Designing a minibinder against an exonuclease family protein

The target is an exonuclease family protein from Betaproteobacteria.

Target sequence: MAEALPVFLDVEASGFGAGSYPIEVGCILPDGRTICCLVRPPADWRHWDQSAEAVHHITREVLMQHGLPIEDVVCRLDEALRGKDVFSDAWGNDYAWISRLYDEAGRVPRFHLRSLRELLSESQAARWHEVKKEVSDELRTTRHRASNDARVLQAAYARLCAEPKPVCSGPQ

Starting binder sequence: SEMVRRVIREFFAFNAELIRELGFTAEDLEGIAREVEEAGPENPEDVMRQLNDYLADVMIRLQRQ

In silico complex, binder last:
Amino acid sequence: MAEALPVFLDVEASGFGAGSYPIEVGCILPDGRTICCLVRPPADWRHWDQSAEAVHHITREVLMQHGLPIEDVVCRLDEALRGKDVFSDAWGNDYAWISRLYDEAGRVPRFHLRSLRELLSESQAARWHEVKKEVSDELRTTRHRASNDARVLQAAYARLCAEPKPVCSGPQ
Amino acid sequence: SEMVRRVIREFFAFNAELIRELGFTAEDLEGIAREVEEAGPENPEDVMRQLNDYLADVMIRLQRQ
Repeated sequence: MAEALPVFLDVEASGFGAGSYPIEVGCILPDGRTICCLVRPPADWRHWDQSAEAVHHITREVLMQHGLPIEDVVCRLDEALRGKDVFSDAWGNDYAWISRLYDEAGRVPRFHLRSLRELLSESQAARWHEVKKEVSDELRTTRHRASNDARVLQAAYARLCAEPKPVCSGPQ
Repeated sequence: SEMVRRVIREFFAFNAELIRELGFTAEDLEGIAREVEEAGPENPEDVMRQLNDYLADVMIRLQRQ
């Protein structure tokens, strides 16, 4: 029957570049369940980009007050994702941010973080960002949760997979 | 532009360990930079998006060798 949808992951961060760190990790499982972990930054994680805050609306104070300890974040991710291939859109950035999270915990991920572009044909890849934007606009998602962004990835992928293929004329 | 080149340099520095571990060559990185500069993204977010896409595409190509 239908194959299970891939697991998708998205990371919100303190900003881009050197010193940046994850502030929220979101995943969506094939059955539509989501995992969303707000991350309490260690004291030495000090990078902060105000332009990123203007988009995600999460202050460092909120992270300190409501974020999970990194050990708890890593445990939740490993329990949900152990042994799975996990796909992300901004693979280079997400790989680096996930690595930083796990390095802080002194652990190695129990899942394999891969680029969702591995799932796409050339024609699908050419359309990916257009379809992602369409889905995002239709869901009216805001930048309040990484799990919502992961849900957009799953829905965009499902849409590309469901698109009709050209029909060749002829007797069948 | 200066913004595009700055974001490219910062992205490669940020991902330096990944780039080294996966065996990206200087030619690979120069190719990525050239494609992004020719596309002419107008803001850092679009530059970053293109960089992540091209990095992944090069990784996929390397896996096929």

All structures and outcomes here are computed predictions, plausible but unchecked by experiment.

Trial 1. What happens when the binder takes A56M and I60H? Both sit in its third helix, where A56 grazes target W91, S115 and R117, and I60 rests against target R117 and E118. Prediction: The variant underperforms in silico by a wide margin, with no reliable binding pose. Methionine may crowd the interface, or histidine may be a poor replacement for a nonpolar contact. The starting sequence remains the working design, the one on which the next trial builds.

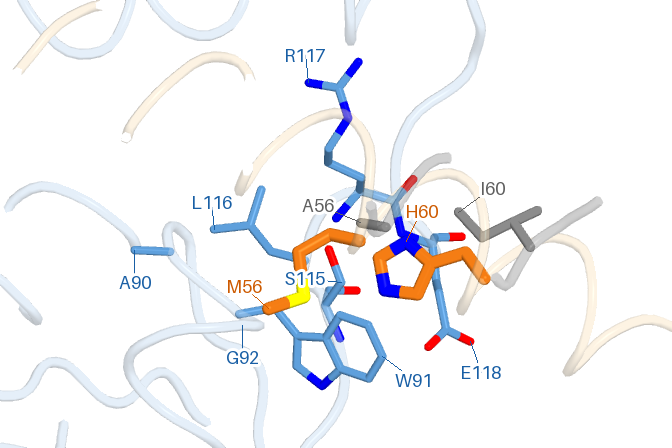
A56M and I60H overlaid on the earlier pose, with old side chains in gray, new ones in orange and target residues, including W91, S115, R117 and E118, in blue. In every panel, a dashed line is a polar contact in that particular model; the text goes by what most predictions agree on, which may be fewer bonds.

Trial 2. What does the charge reversal E17R do? Binder E17, in the first helix, has no lasting contact with the target. Prediction: The substitution is predicted to strengthen binding. R17 forms a salt bridge with target D103, and pairing opposite charges probably explains the gain in this sequence context. E17R enters the working design.

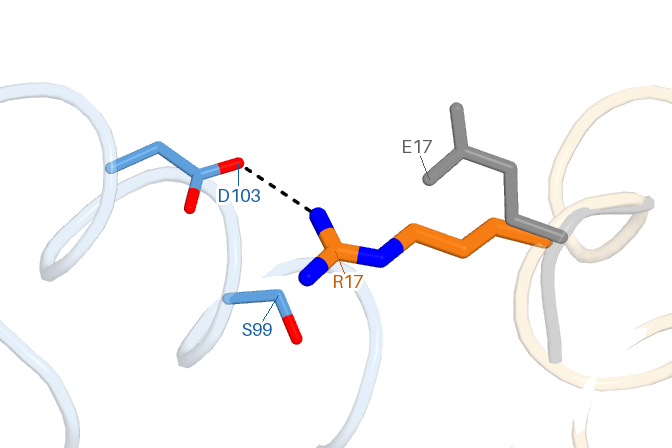
E17R beside target S99 and D103.

Trial 3. How do F14N and L22F fare together? In the binder's first helix, F14 lies against target G17, A96 and W97, while L22 touches target W91. Prediction: The pair outperforms the working design in silico, and both are kept. N14 hydrogen-bonds to the backbone of G17 in a target loop, and F22 reaches target Y95 as well as W91. The new polar bond or the broader aromatic packing could be responsible, but this trial cannot separate them.

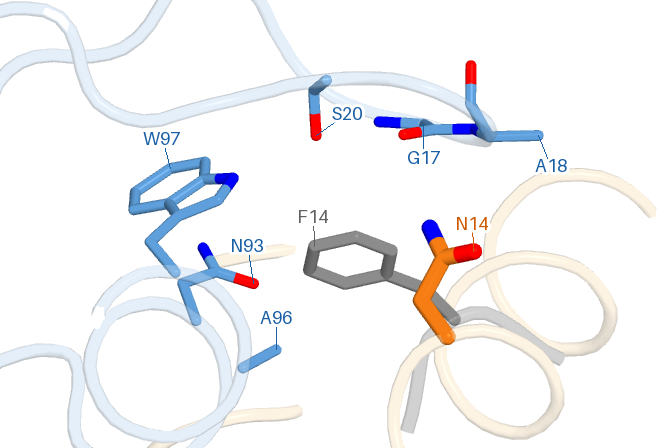
F14N among target residues including G17, A96 and W97.

Trial 4. Does N15T make a difference? Binder N15, in the first helix, sits against target G92. Prediction: Modelled binding is essentially unchanged, and the working design keeps N15. Threonine, another small polar residue, holds the same contact, which may explain the tie. Binder F11 and A56 also settle against target N93 and R117, respectively, without evident benefit.

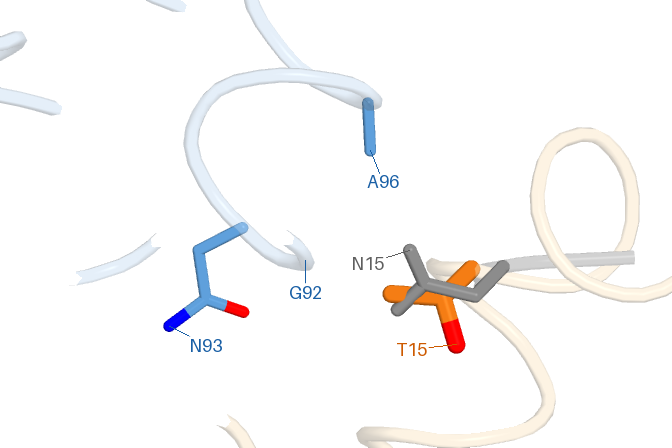
N15T with target G92, N93 and A96.

Trial 5. What follows from L18R, D53N and A56G? In the binder's first helix, L18 lies against target W91 and Y95. In its third, D53 forms a salt bridge with target R117 and a hydrogen bond with target H129, close to the like-charged target D89, while A56 skims target W91, S115 and R117. Prediction: Binding is predicted to weaken sharply, and no dependable pose emerges. Possible causes are a charge placed in a hydrophobic contact, a lost salt bridge and a helix loosened by glycine. None of the three is kept.

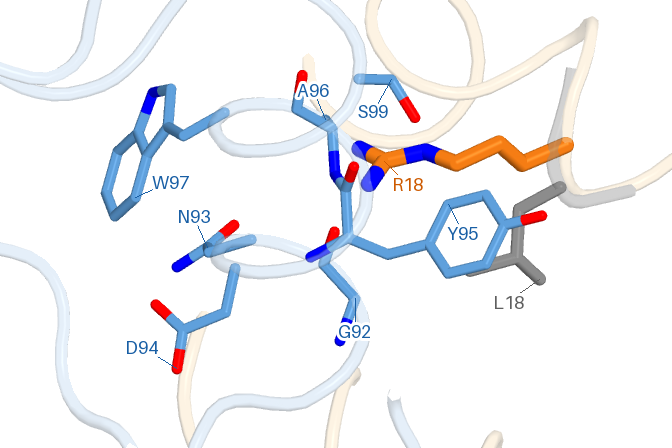
L18R overlaid on the earlier pose, near target G92, Y95 and A96.

Trial 6. What if two nonpolar side chains change shape, through L18I and A56L? Binder L18 contacts target W91 and Y95, and binder A56 lightly meets target W91, S115 and R117. Prediction: This variant greatly underperforms in silico and cannot be placed on the target with confidence. Isoleucine branches nearer the backbone than leucine, and leucine is much bulkier than alanine, so either could spoil a close fit. The working design stands.

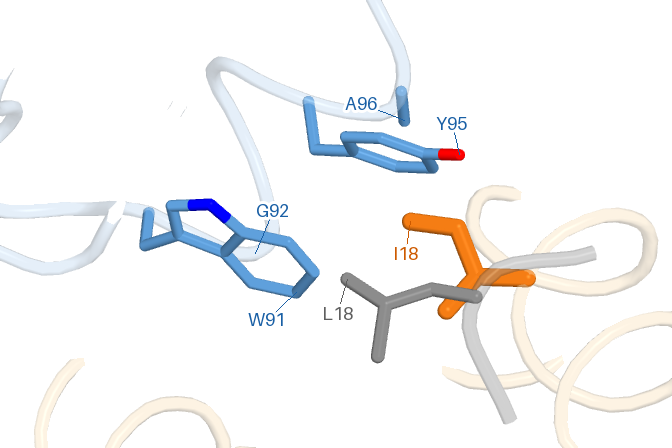
L18I with target W91, G92, Y95 and A96.

Trial 7. How does the binder respond to N52H and L55R in its third helix? N52 touches target A90 and hydrogen-bonds to the backbone of target G92 and N93, while L55 leans on target W91. Prediction: The pair is predicted to weaken binding severely, leaving no trustworthy pose, and is dropped. Histidine may be unable to reproduce asparagine's hydrogen-bond geometry, and arginine may suit the tryptophan contact less well than leucine.

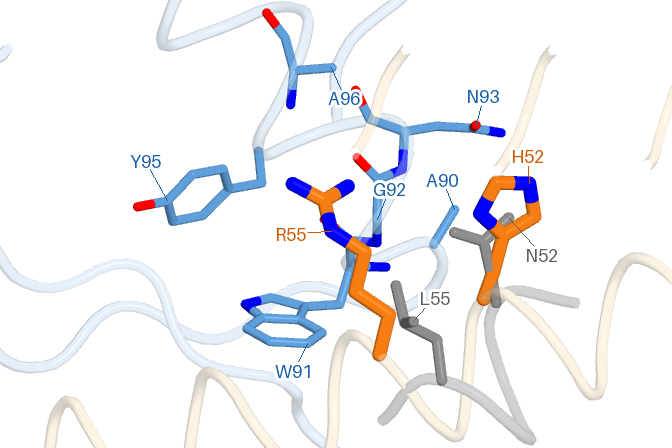
N52H and L55R overlaid on the earlier pose, near target A90, W91, G92 and N93.

Trial 8. What comes of adding a hydroxyl group with F11Y? Binder F11, in the first helix, only brushes target G92 and N93. Prediction: The variant matches the working design in silico and is not adopted. Y11 meets the same residues just as lightly, suggesting that the hydroxyl finds no useful partner. Elsewhere, binder A56 makes firmer contact with target R117.

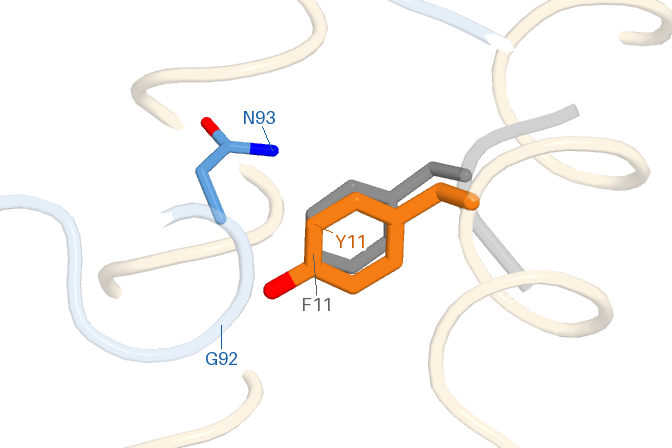
F11Y beside target G92 and N93.

Trial 9. What is the combined effect of N15T, E37L and R49E? Binder N15 touches target G92, E37 in the binder's second helix has no steady target contact, and R49 in its third lies against target H129. Prediction: The combination outperforms the working design in silico, and all three substitutions carry forward. E49 adds a hydrogen bond to target H129, T15 stays on target G92, and L37 remains without a partner. Binder F11 also closes against target N93. Since N15T alone made no difference, the new hydrogen bond is a plausible cause, though R49E is not tested by itself.

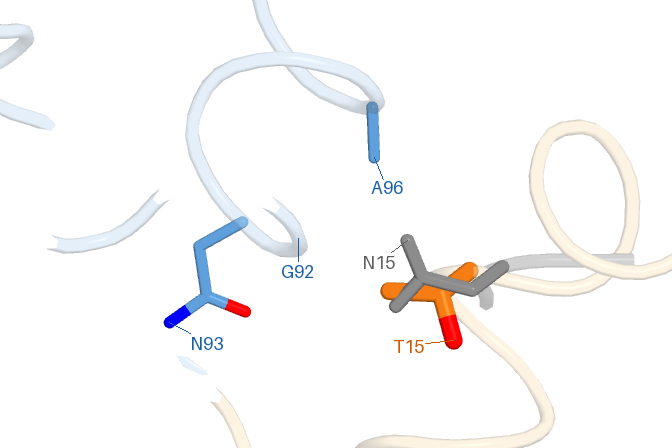
N15T near target G92, N93 and A96.

Trial 10. Where do T15N, F22H and M48E lead? Binder T15 contacts target G92, F22 spans target W91 and Y95, and M48, in the binder's third helix, rests on target F16 and N93. Prediction: Computed binding holds about level, so the working design is unchanged. N15 still meets target G92, while H22 keeps target W91 but loses Y95. E48 retains target F16 and hydrogen-bonds to target N93, and binder L18 loses its contact with target G92. The added bond may offset the lost packing, or each change may matter little.

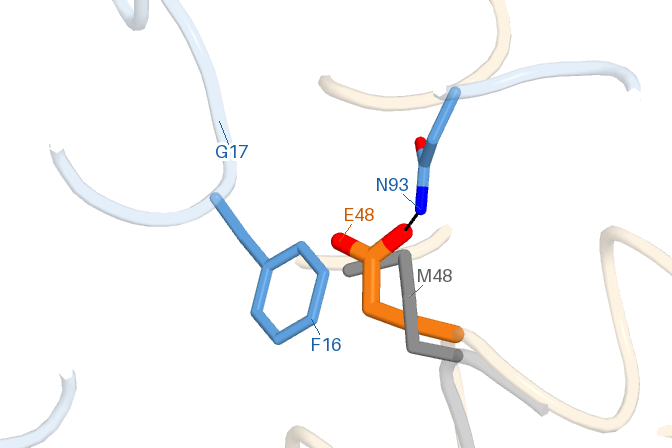
M48E with target F16, G17 and N93.

Trial 11. What do F22S and M48L do? The ring of binder F22 lies against target W91 and Y95, and binder M48 touches target F16 and N93. Prediction: The variant performs on a par with the working design in silico and is not kept. S22 hardly reaches target W91, and L48 contacts only target F16. The reduced contacts do not explain the tie, but it suggests that neither F22 nor M48 is essential.

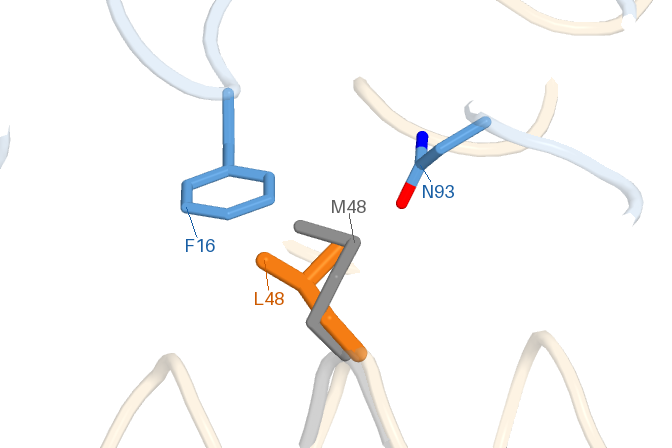
M48L beside target F16 and N93.

Trial 12. How does L18V combine with A56L? Binder L18 nestles against target W91, G92 and Y95, while A56 just reaches target W91, S115 and R117. Prediction: The pair is predicted to weaken binding greatly and is discarded. V18 loses target G92, and L56 presses on target S115 and R117. Binder N52 loses its backbone hydrogen bond to target N93, and binder M48 also loses that neighbor. Meanwhile, binder A13 gains contact with target G17 and A18, N14 hydrogen-bonds to target W97, and D53 is no longer close to target D89. The altered side-chain sizes seem to shift the binder, at a cost these gains do not cover.

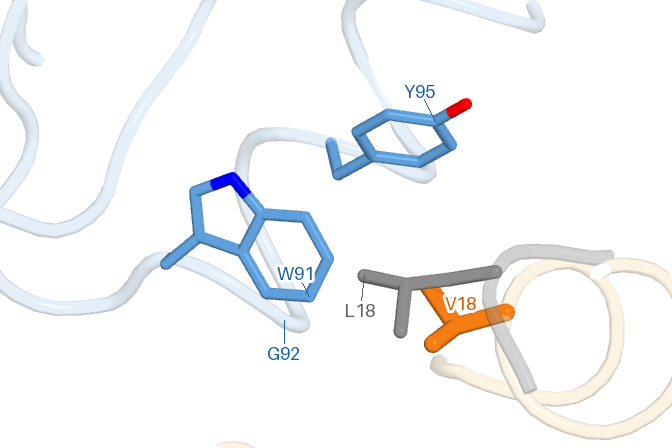
L18V with target W91, G92 and Y95.

Trial 13. What results from N52L and M59W in the binder's third helix? N52 touches target A90 and bonds to the backbone of target G92 and N93, and M59 rests on target W91. Prediction: In silico, the variant underperforms heavily and finds no convincing pose. Leucine's side chain cannot form asparagine's hydrogen bonds, a likely cost, although the bulky tryptophan could also interfere. Neither substitution is retained.

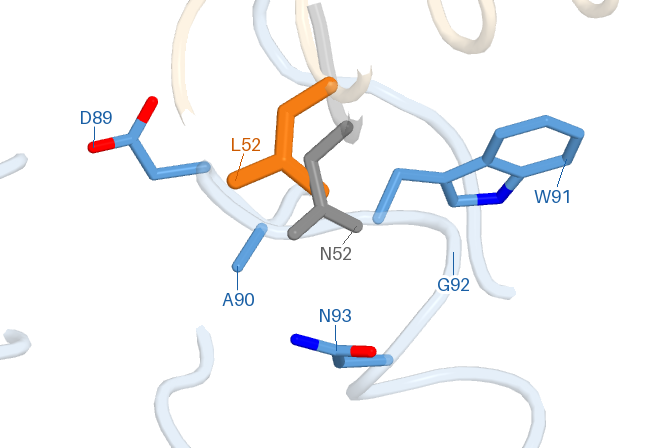
N52L overlaid on the earlier pose, near target A90, G92 and N93.

Trial 14. What happens when R17E restores the starting residue? Binder R17 lies along target S99 and forms a salt bridge with target D103. Prediction: Binding is expected to stay about the same, and R17 remains in the working design. E17 gives up the bridge and puts a negative charge near target D103, so the contacts do not account for the result. The benefit seen in trial 2 may depend on the rest of the sequence.

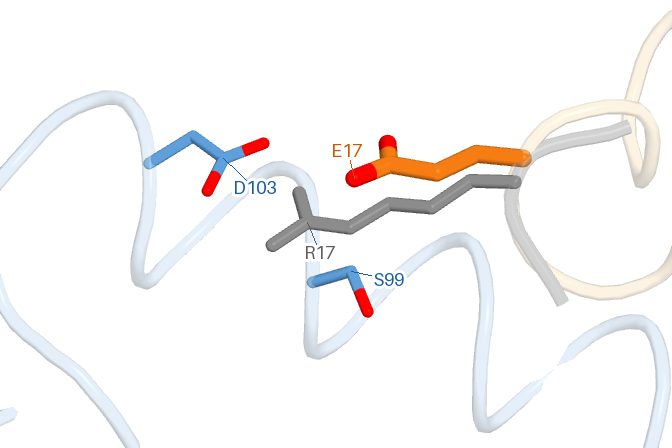
R17E beside target S99 and D103.

Trial 15. How does the polar-to-nonpolar substitution N14I fare? Binder N14 now hydrogen-bonds to the backbone of target F16 and G17. Prediction: The variant ties with the working design in silico and is not carried forward. I14 rests against target G17 without those bonds, and binder M48 loses contact with target N93. Packing against this target loop may serve about as well as hydrogen bonding to it.

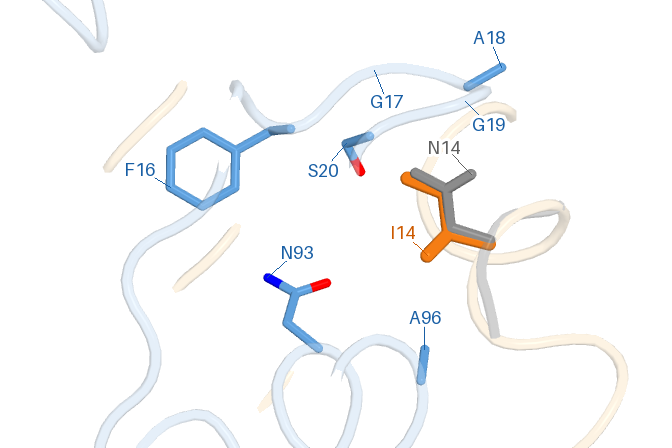
N14I among target residues including F16, G17 and A18.

Trial 16. What do F22L, N52H and I60K do together? Binder F22 contacts target W91 and Y95, N52 bonds to the backbone of target G92 and N93, and I60 lies against target R117 and E118. Prediction: Binding is predicted to weaken drastically, with no credible pose, and the working design stands. L22 was tolerated in the starting binder, while N52H also appeared in trial 7, so suspicion falls on the histidine. A lysine near the positively charged target R117 could contribute too.

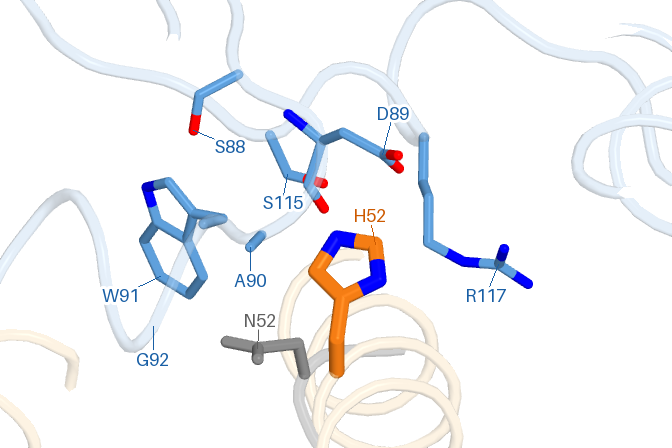
N52H overlaid on the earlier pose, near target D89, A90, W91 and G92.

The best design overall comes from trial 9. It carries F14N, N15T, E17R, L22F, E37L and R49E, far outperforms the starting binder in silico, and has a confidently predicted interface.

Final binder sequence: SEMVRRVIREFFANTARLIREFGFTAEDLEGIAREVLEAGPENPEDVMEQLNDYLADVMIRLQRQ

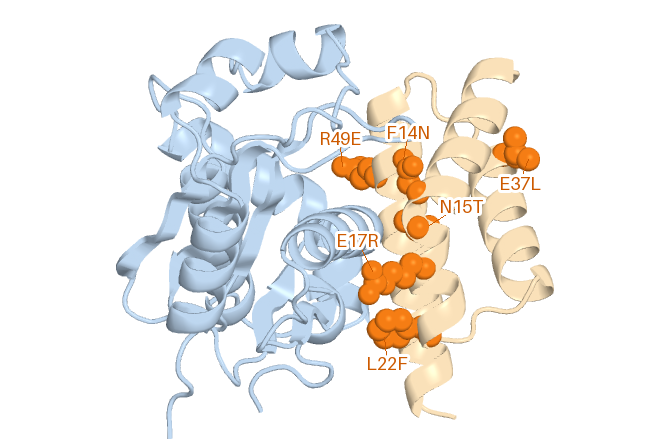
The whole final complex, with the target in pale blue, the binder in pale orange and side chains that differ from the start as orange spheres.

What does this target want from a binder? The predictions favor two helices that meet the target around W91, G92, N93 and Y95. On the binder, they favor asparagine at 52 to bond with the target backbone, leucine at 18 against target W91 and Y95, and a small alanine at 56. Nonpolar L55, M59 and I60 cover target W91, R117 and E118, while acidic D53 and D57 pair with target R117. Support for these choices is indirect, because these positions change only in combinations, and D57 is never varied.

Around that core, the predictions lean toward a glutamate at binder position 49 facing target H129, and an arginine at 17 facing target D103, though the arginine appears dispensable in the final design. Binder positions 11, 14, 15, 22 and 48 accept more than one side chain with little predicted change. The changes to avoid are replacing binder N52, putting a larger residue or glycine at 56, and reshaping or charging L18, since every variant containing one of these is predicted to bind far more weakly.